# Shaping a minibinder against a KEOPS Pcc1-like subunit

The target is a Pcc1-like subunit of the KEOPS complex from Methanobacteriaceae, or possibly one domain of it. Its site comprises an acidic edge strand, the N-terminal residues leading into it, and a neighboring helical face. The 63-residue binder pairs its third strand with that edge and lays its first helix against the helical face.

Target sequence: MGIIEGVETELEMKFETQQDAEIVLRSVEPEIRTAPSERTSVNIDLSGNVLKIKIDAEDTTSLRASLNSYLRWVKLSYEVLELKKFVNRPSKN

Starting binder: MSEEEIIELFKKLMAALLPDGEVVEAEVEFDGDRARLRQWIDMEPKGLEIYSETVMTFKEEEE

The two are predicted to dock like this:
Amino acid sequence: MGIIEGVETELEMKFETQQDAEIVLRSVEPEIRTAPSERTSVNIDLSGNVLKIKIDAEDTTSLRASLNSYLRWVKLSYEVLELKKFVNRPSKN
Amino acid sequence: MSEEEIIELFKKLMAALLPDGEVVEAEVEFDGDRARLRQWIDMEPKGLEIYSETVMTFKEEEE
């Protein structure tokens, strides 16, 4: 095989509910819009309870950096979501 | 670029996905001018499952 012309990753993230996926989507979309994208292209889409992120990059270094950033944001958003569900449960009354 | 070198690049990409996840299964496929890595990952906290497909596309090298 020759020289790398491009790399792409598609992530399919399956949440327990569609509601969870929507919350994470709304948390991540603003970060996509504000990020520089000259060397990468990012698309995000939701189907049911599956959040899809597709990243197209010119090289593996750019792809890896983007993956780290977006997955970190997704994970943090999901951790906050799960914590809020736990705290808001009406279990004391 | 050899298959071994491509696999090492995929390993570096897998490391980027794994700091808080566990890979359940991974497959590498070579097909013409493309190499594909497929991964299935369970993330913490529970309830988040990730399927990842990474494709490298190659072009001819000019002398």
């Amino acid at each position: 095989m020759g020289i790398i012309e491009g790399v792409e990753t598609e992530l399919e993230m399956k949440f327990e509910t569609q509601q969870d996926a929507e919350i994470v989507l709304r948390s991540v979309e603003p970060e996509i819009r504000t990020a520089p994208s000259e060397r990468t292209s990012v698309n995000i889409d939701l189907s049911g309870n599956v959040l899809k992120i597709k990243i197209d990059a010119e090289d593996t270094t750019s792809l890896r950096a983007s993956l780290n950033s977006y997955l970190r944001w997704v994970k943090l958003s999901y951790e906050v979501l799960e914590l809020k569900k736990f705290v808001n449960r009406p279990s004391k009354n | 670029m050899s298959e071994e070198e491509i696999i090492e690049l995929f390993k570096k990409l897998m490391a980027a996905l794994l700091p808080d996840g566990e890979v359940v299964e991974a497959e590498v496929e070579f097909d013409g001018d493309r190499a594909r890595l497929r991964q299935w990952i369970d993330m913490e906290p529970k309830g988040l499952e990730i399927y990842s497909e990474t494709v490298m596309t190659f072009k001819e090298e000019e002398e």

All structures and binding outcomes here come from computation, not experiment. Each variant is built on and compared with the reference, the best design so far, and its substitutions carry forward only if it ranks higher.

## The helical face and the loop beside it

The first variant changes aspartate 20 to tyrosine and tyrosine 51 to isoleucine. Asp20, in the binder's helix, forms a salt bridge with target Lys75, while Tyr51, in its third strand, lies against target Glu12. The variant ranks higher and becomes the reference.

Tyr20 hydrogen-bonds to target Asn68 and also contacts Leu71, Arg72 and Lys75, while Ile51 keeps only the backbone bond to target Glu12. The ring's broader coverage may explain the gain, though this pair alone cannot show that.

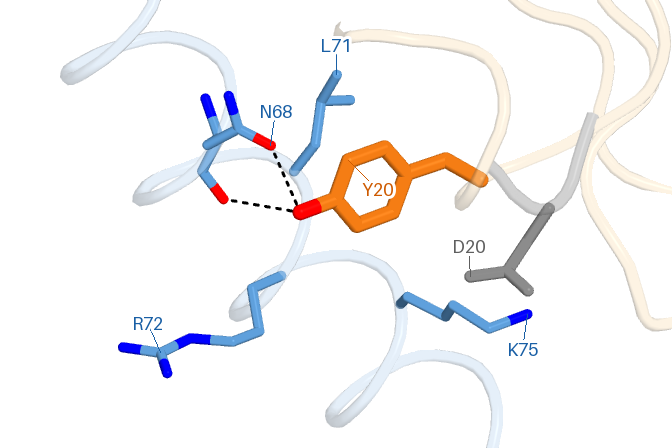
Aspartate 20 to tyrosine, with the old side chain gray, the new one orange, and target Asn68, Leu71, Arg72 and Lys75 blue. Only one of the repeated predictions is pictured each time, with dashes for its possible hydrogen bonds; only those that persist from model to model count as bonds in the text.

In the binder's loop, proline 45 to phenylalanine replaces a residue that grazes target Lys75 and Glu79. This ranks lower. Phe45 only brushes target Tyr78, and binder Met43 loses target Lys75, suggesting that proline's restraint of the loop is worth more than added bulk.

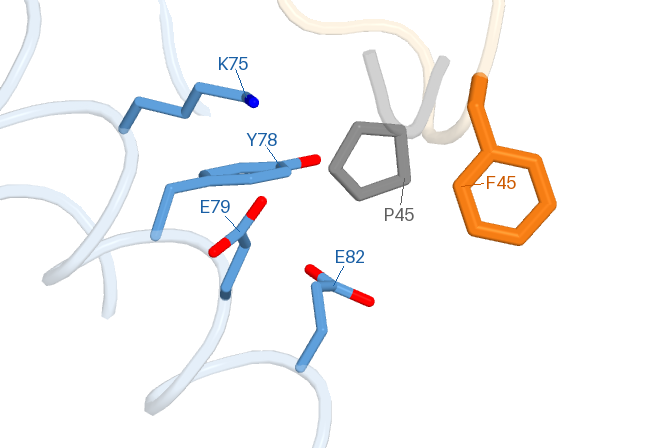
Proline 45 to phenylalanine, near target Lys75, Tyr78, Glu79 and Glu82.

## The target's N-terminus and edge strand

Lysine 12 to tryptophan comes with phenylalanine 58 to alanine. Helical Lys12 rests on target Arg64, and Phe58, in the third strand, covers target Met1 through Ile4. The pair ranks lower.

Trp12 reaches target Thr60, Thr61 and Arg64, but Ala58 makes little contact, and binder Met1 and Ile6 lose their interactions with target Met1. Removing the ring probably costs more than tryptophan adds, although neither is tested alone.

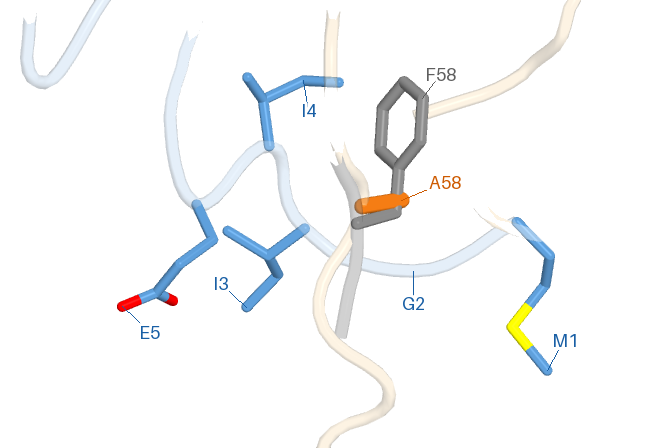
Phenylalanine 58 to alanine, beside target Met1 through Glu5.

Glutamate 49 to tyrosine alters a strand residue whose backbone bonds to target Lys14. The ranking hardly moves. Tyr49 merely skims target Glu12 through Lys14, so its ring apparently finds little to bury against.

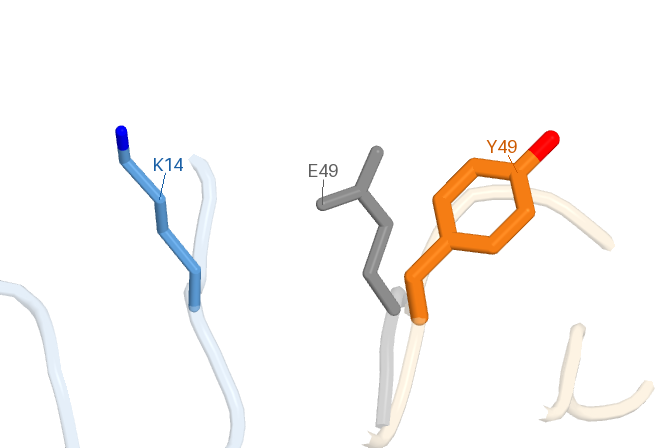
Glutamate 49 to tyrosine, beside target Lys14.

Phenylalanine 30 to isoleucine changes a first-strand residue touching target Met1. This variant ranks about level with the reference. Ile30 keeps the contact, so either hydrophobic side chain seems adequate.

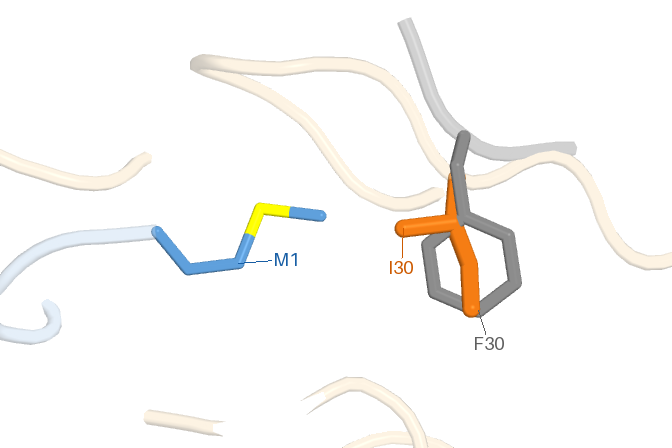
Phenylalanine 30 to isoleucine, beside target Met1.

Next is threonine 57 to arginine, where the binder's backbone pairs with target Glu5 and Gly6. Its rank is essentially unchanged. Arg57 preserves the pairing and adds no contact.

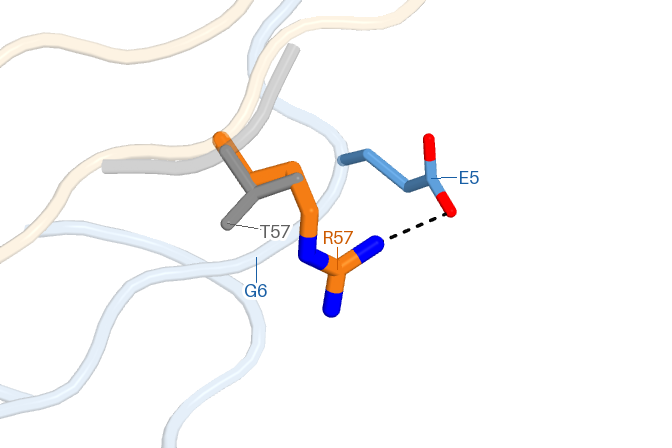
Threonine 57 to arginine, with target Glu5 and Gly6.

Leucine 48 to glutamate and isoleucine 50 to phenylalanine alter the start of the third strand. Leu48 sits against target Phe15 and Tyr78, and Ile50 against target Met13. Together they rank lower.

Phe50 adds target Leu11, but Glu48 loses target Phe15 and approaches the target's negative Glu16. Repulsion and lost hydrophobic contact are plausible causes, as is crowding by the new ring.

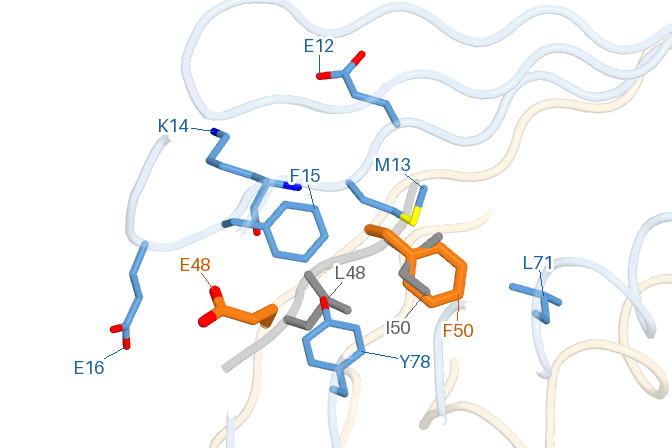
Leucine 48 to glutamate and isoleucine 50 to phenylalanine, near target Met13, Phe15, Glu16 and Tyr78.

Glutamate 49 to proline revisits the backbone partner of target Lys14. It ranks higher and is carried forward. The backbone bond survives, which is possible because proline's carbonyl can still accept a hydrogen bond. Binder Met43 gains target Tyr78, and binder Pro45 gains target Glu82, so the rigid ring may help position the adjoining loop.

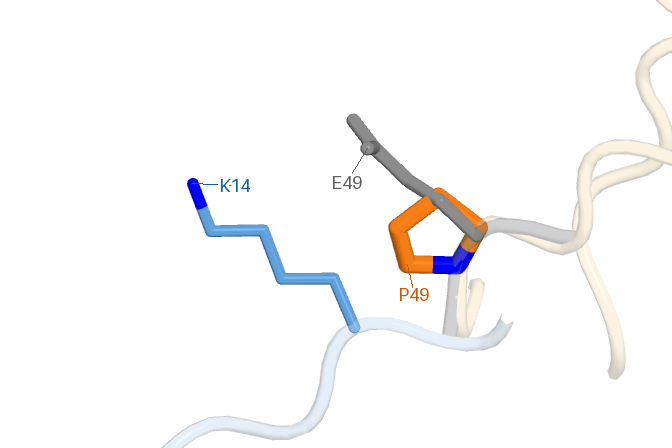
Glutamate 49 to proline, beside target Lys14.

## Across the helix and the paired strand

Leucine 13 to histidine accompanies lysine 46 to isoleucine. Helical Leu13 contacts target Leu63 and Arg64. In the loop, Lys46 forms salt bridges with target Glu16 and Glu82 and a backbone bond to target Tyr78. The variant ranks far lower.

His13 retains only target Leu63, while Ile46 touches target Tyr78 and forms no salt bridges. A polar ring in a hydrophobic spot, lost charge pairing, or both could be responsible.

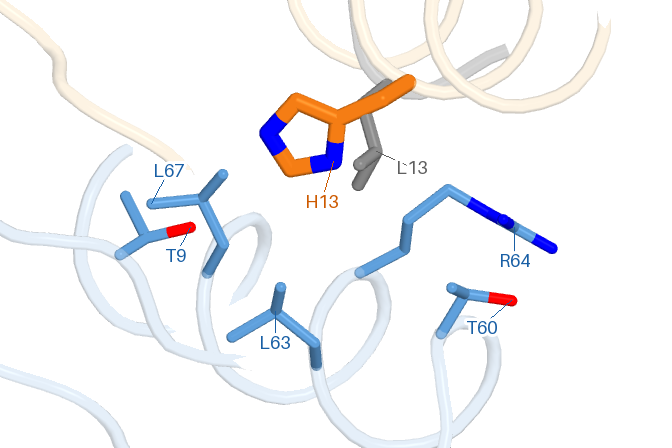
Leucine 13 to histidine, among target Thr9, Thr60, Leu63, Arg64 and Leu67.

Another variant combines lysine 12 to glutamine with isoleucine 50 to lysine. In this reference, Lys12 only grazes target Arg64, and Ile50 rests on target Met13. The ranking falls sharply.

Gln12 hydrogen-bonds to target Arg64, but Lys50 loses target Met13, and binder Met43 loses target Val74 and Lys75. Putting a charge among hydrophobic neighbors is the likelier cause, though it is not isolated.

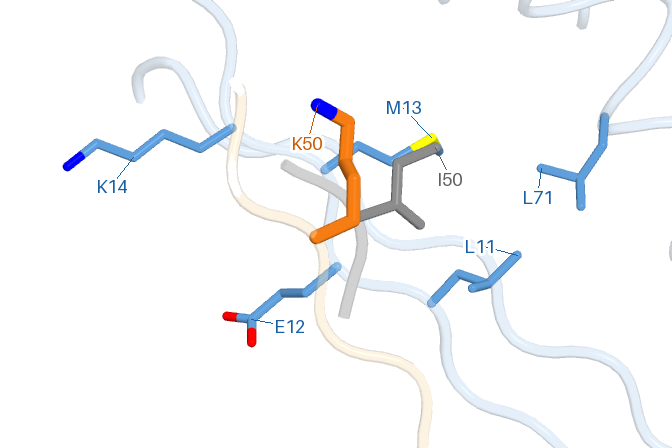
Isoleucine 50 to lysine, near target Leu11 through Lys14 and Leu71.

Alanine 16 to valine is paired with glutamate 53 to arginine. Helical Ala16 touches target Arg64, while Glu53 bonds through its backbone to target Glu10, bringing like charges close. This variant ranks higher, and both substitutions enter the reference.

Val16 extends to target Leu67 and Asn68, and Arg53 adds salt bridges with target Glu10 and Glu12. Fuller packing and the switch from repulsion to attraction may each contribute.

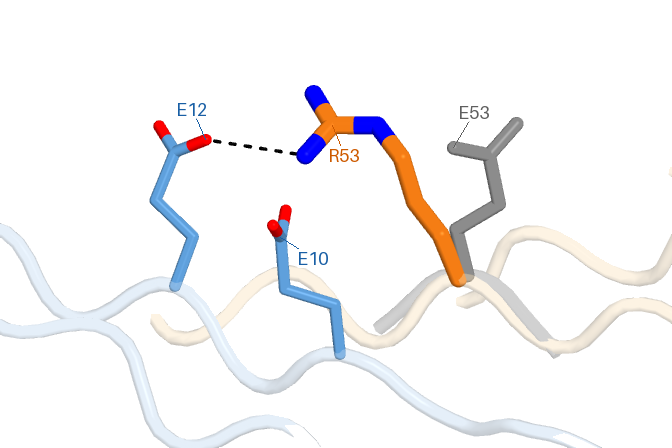
Glutamate 53 to arginine, opposite target Glu10 and Glu12.

Tyrosine 20 to aspartate restores the starting residue, removing a side chain that bonds to target Asn68 and lies across Leu71, Arg72 and Lys75. The result ranks far lower. Asp20 recovers the salt bridge to target Lys75 but loses the other partners. This single change isolates Tyr20 and suggests that its broad contact outweighs an exposed charge pair.

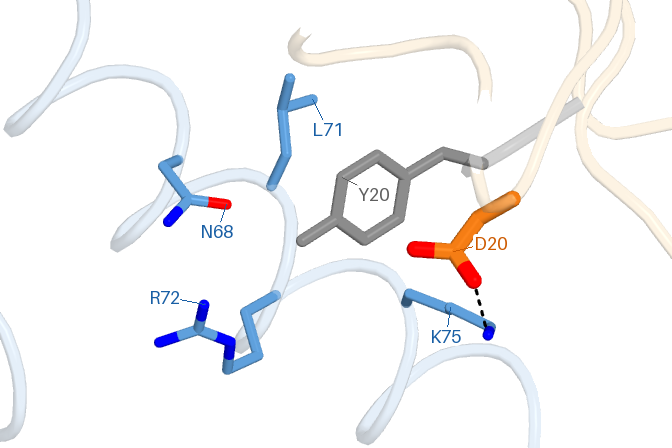
Tyrosine 20 to aspartate, with target Asn68, Leu71, Arg72 and Lys75.

## Along the strand toward the target's N-terminus

Arginine 34 to glutamate comes with phenylalanine 58 to tyrosine. Arg34, in the second strand, scarcely reaches target Met1, while Phe58 nestles against target Met1, Ile3 and Ile4. The combination ranks lower.

Glu34 makes no lasting contact, Tyr58 now meets target Gly2 and Ile4, and the backbone bonds between the chains' N-termini disappear. The added hydroxyl may disturb this hydrophobic cluster, although the charge reversal could also matter.

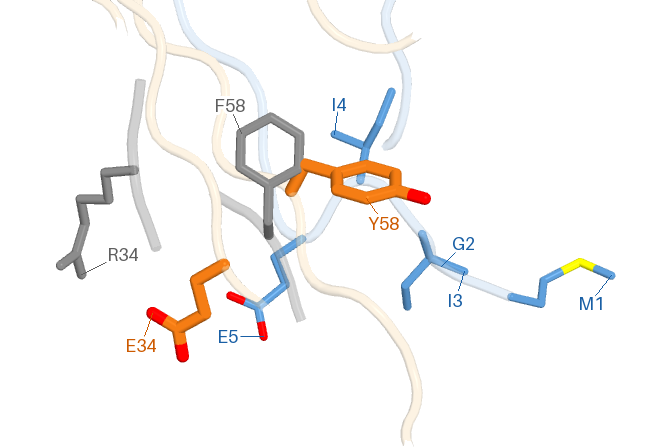
Phenylalanine 58 to tyrosine and arginine 34 to glutamate, with target Met1 through Glu5.

Arginine 53 to aspartate changes the salt-bridge partner of target Glu10 and Glu12. It ranks lower. Asp53 keeps the backbone bond but neither bridge, supporting the inference that positive charge suits this position.

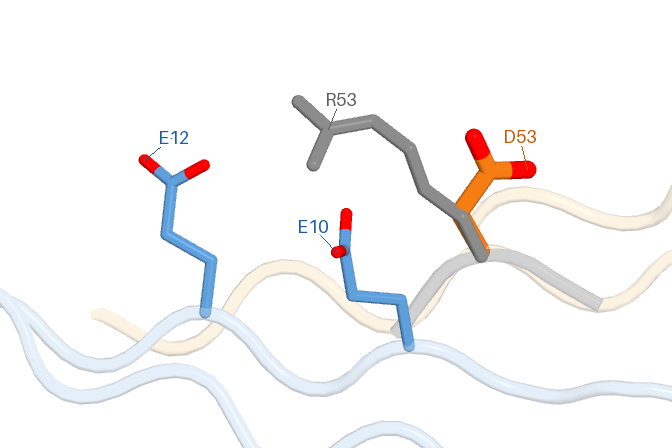
Arginine 53 to aspartate, opposite target Glu10 and Glu12.

Leucine 13 to isoleucine is combined with threonine 57 to arginine. Leu13 touches target Leu63 and Arg64, and Thr57 pairs with target Glu5 and Gly6. The variant ranks about the same.

Both new residues preserve those contacts. Arg57 also forms salt bridges with target Glu8 and Asp56, perhaps too exposed to water to add much.

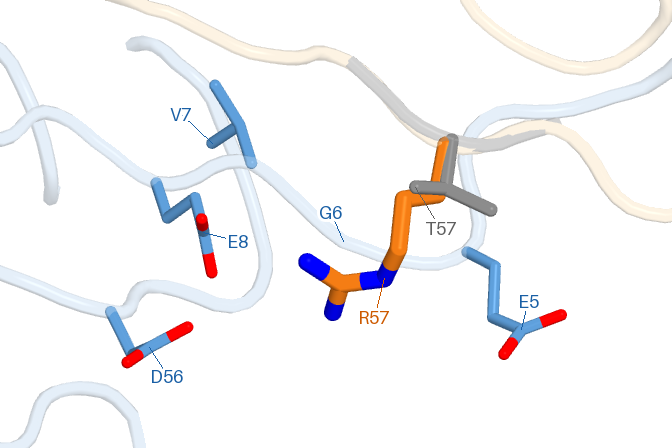
Threonine 57 to arginine, near target Glu5 through Glu8 and Asp56.

Valine 55 to isoleucine and glutamate 62 to aspartate follow. Val55 pairs with the backbone of target Glu8, and Glu62, in the binder's tail, has no stable partner. The ranking holds roughly steady. Ile55 adds side-chain contact with target Glu8 and Asp62 stays free, changes probably too modest to matter.

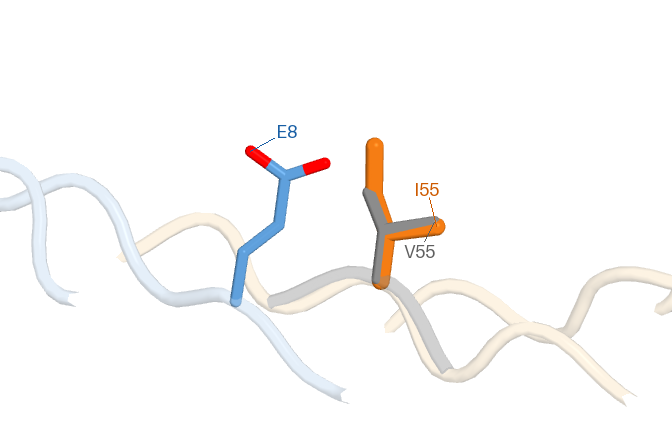
Valine 55 to isoleucine, beside target Glu8.

Threonine 57 to arginine is now tried alone on this reference, again opposite target Glu5 and Gly6. It ranks about level. Arg57 forms a salt bridge with target Glu8, but binder Met56 loses target Thr60, and binder Lys59 loses its packing against target Ile3 and Glu5. These effects may cancel.

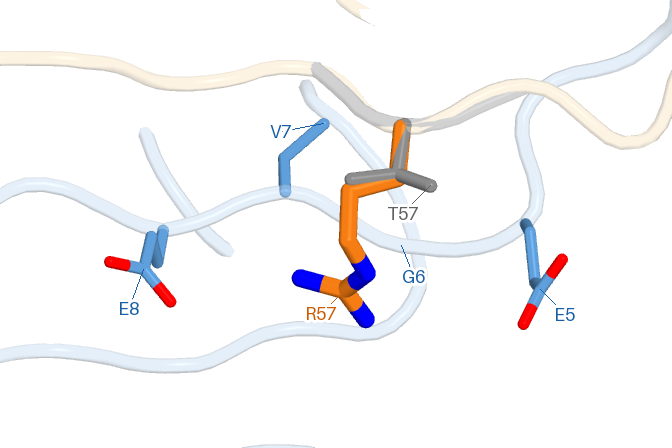
Threonine 57 to arginine, alongside target Glu5 through Glu8.

## The whole interface

The best design carries Val16, Tyr20, Pro49, Ile51 and Arg53. It ranks far higher than the start, and its interface is predicted with confidence.

Final binder: MSEEEIIELFKKLMAVLLPYGEVVEAEVEFDGDRARLRQWIDMEPKGLPIISRTVMTFKEEEE

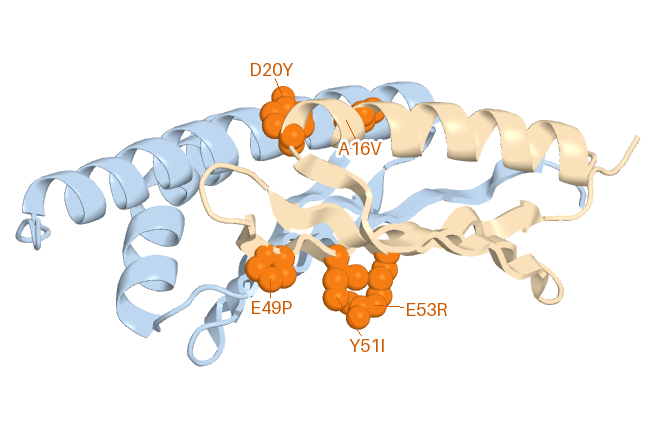
The final complex, with the target pale blue, the binder pale orange, and side chains that differ from the start as orange spheres.

The predictions favor a binder that pairs its backbone along the target's edge strand and covers the neighboring helix. The clearest side-chain preferences are tyrosine at binder position 20, prolines at 45 and 49 around the loop, and a positive charge at 53 facing target Glu10 and Glu12.

Less certainly, because the evidence comes from paired substitutions, they favor aliphatic residues at binder positions 13, 16, 48 and 50, lysine at 46, and phenylalanine at 58 against the target's N-terminus. Positions 30, 55 and 57 tolerate the replacements tried. The predictions argue against aspartate at 20 or 53, a bulky ring at 45, and polar or charged groups in the hydrophobic contacts.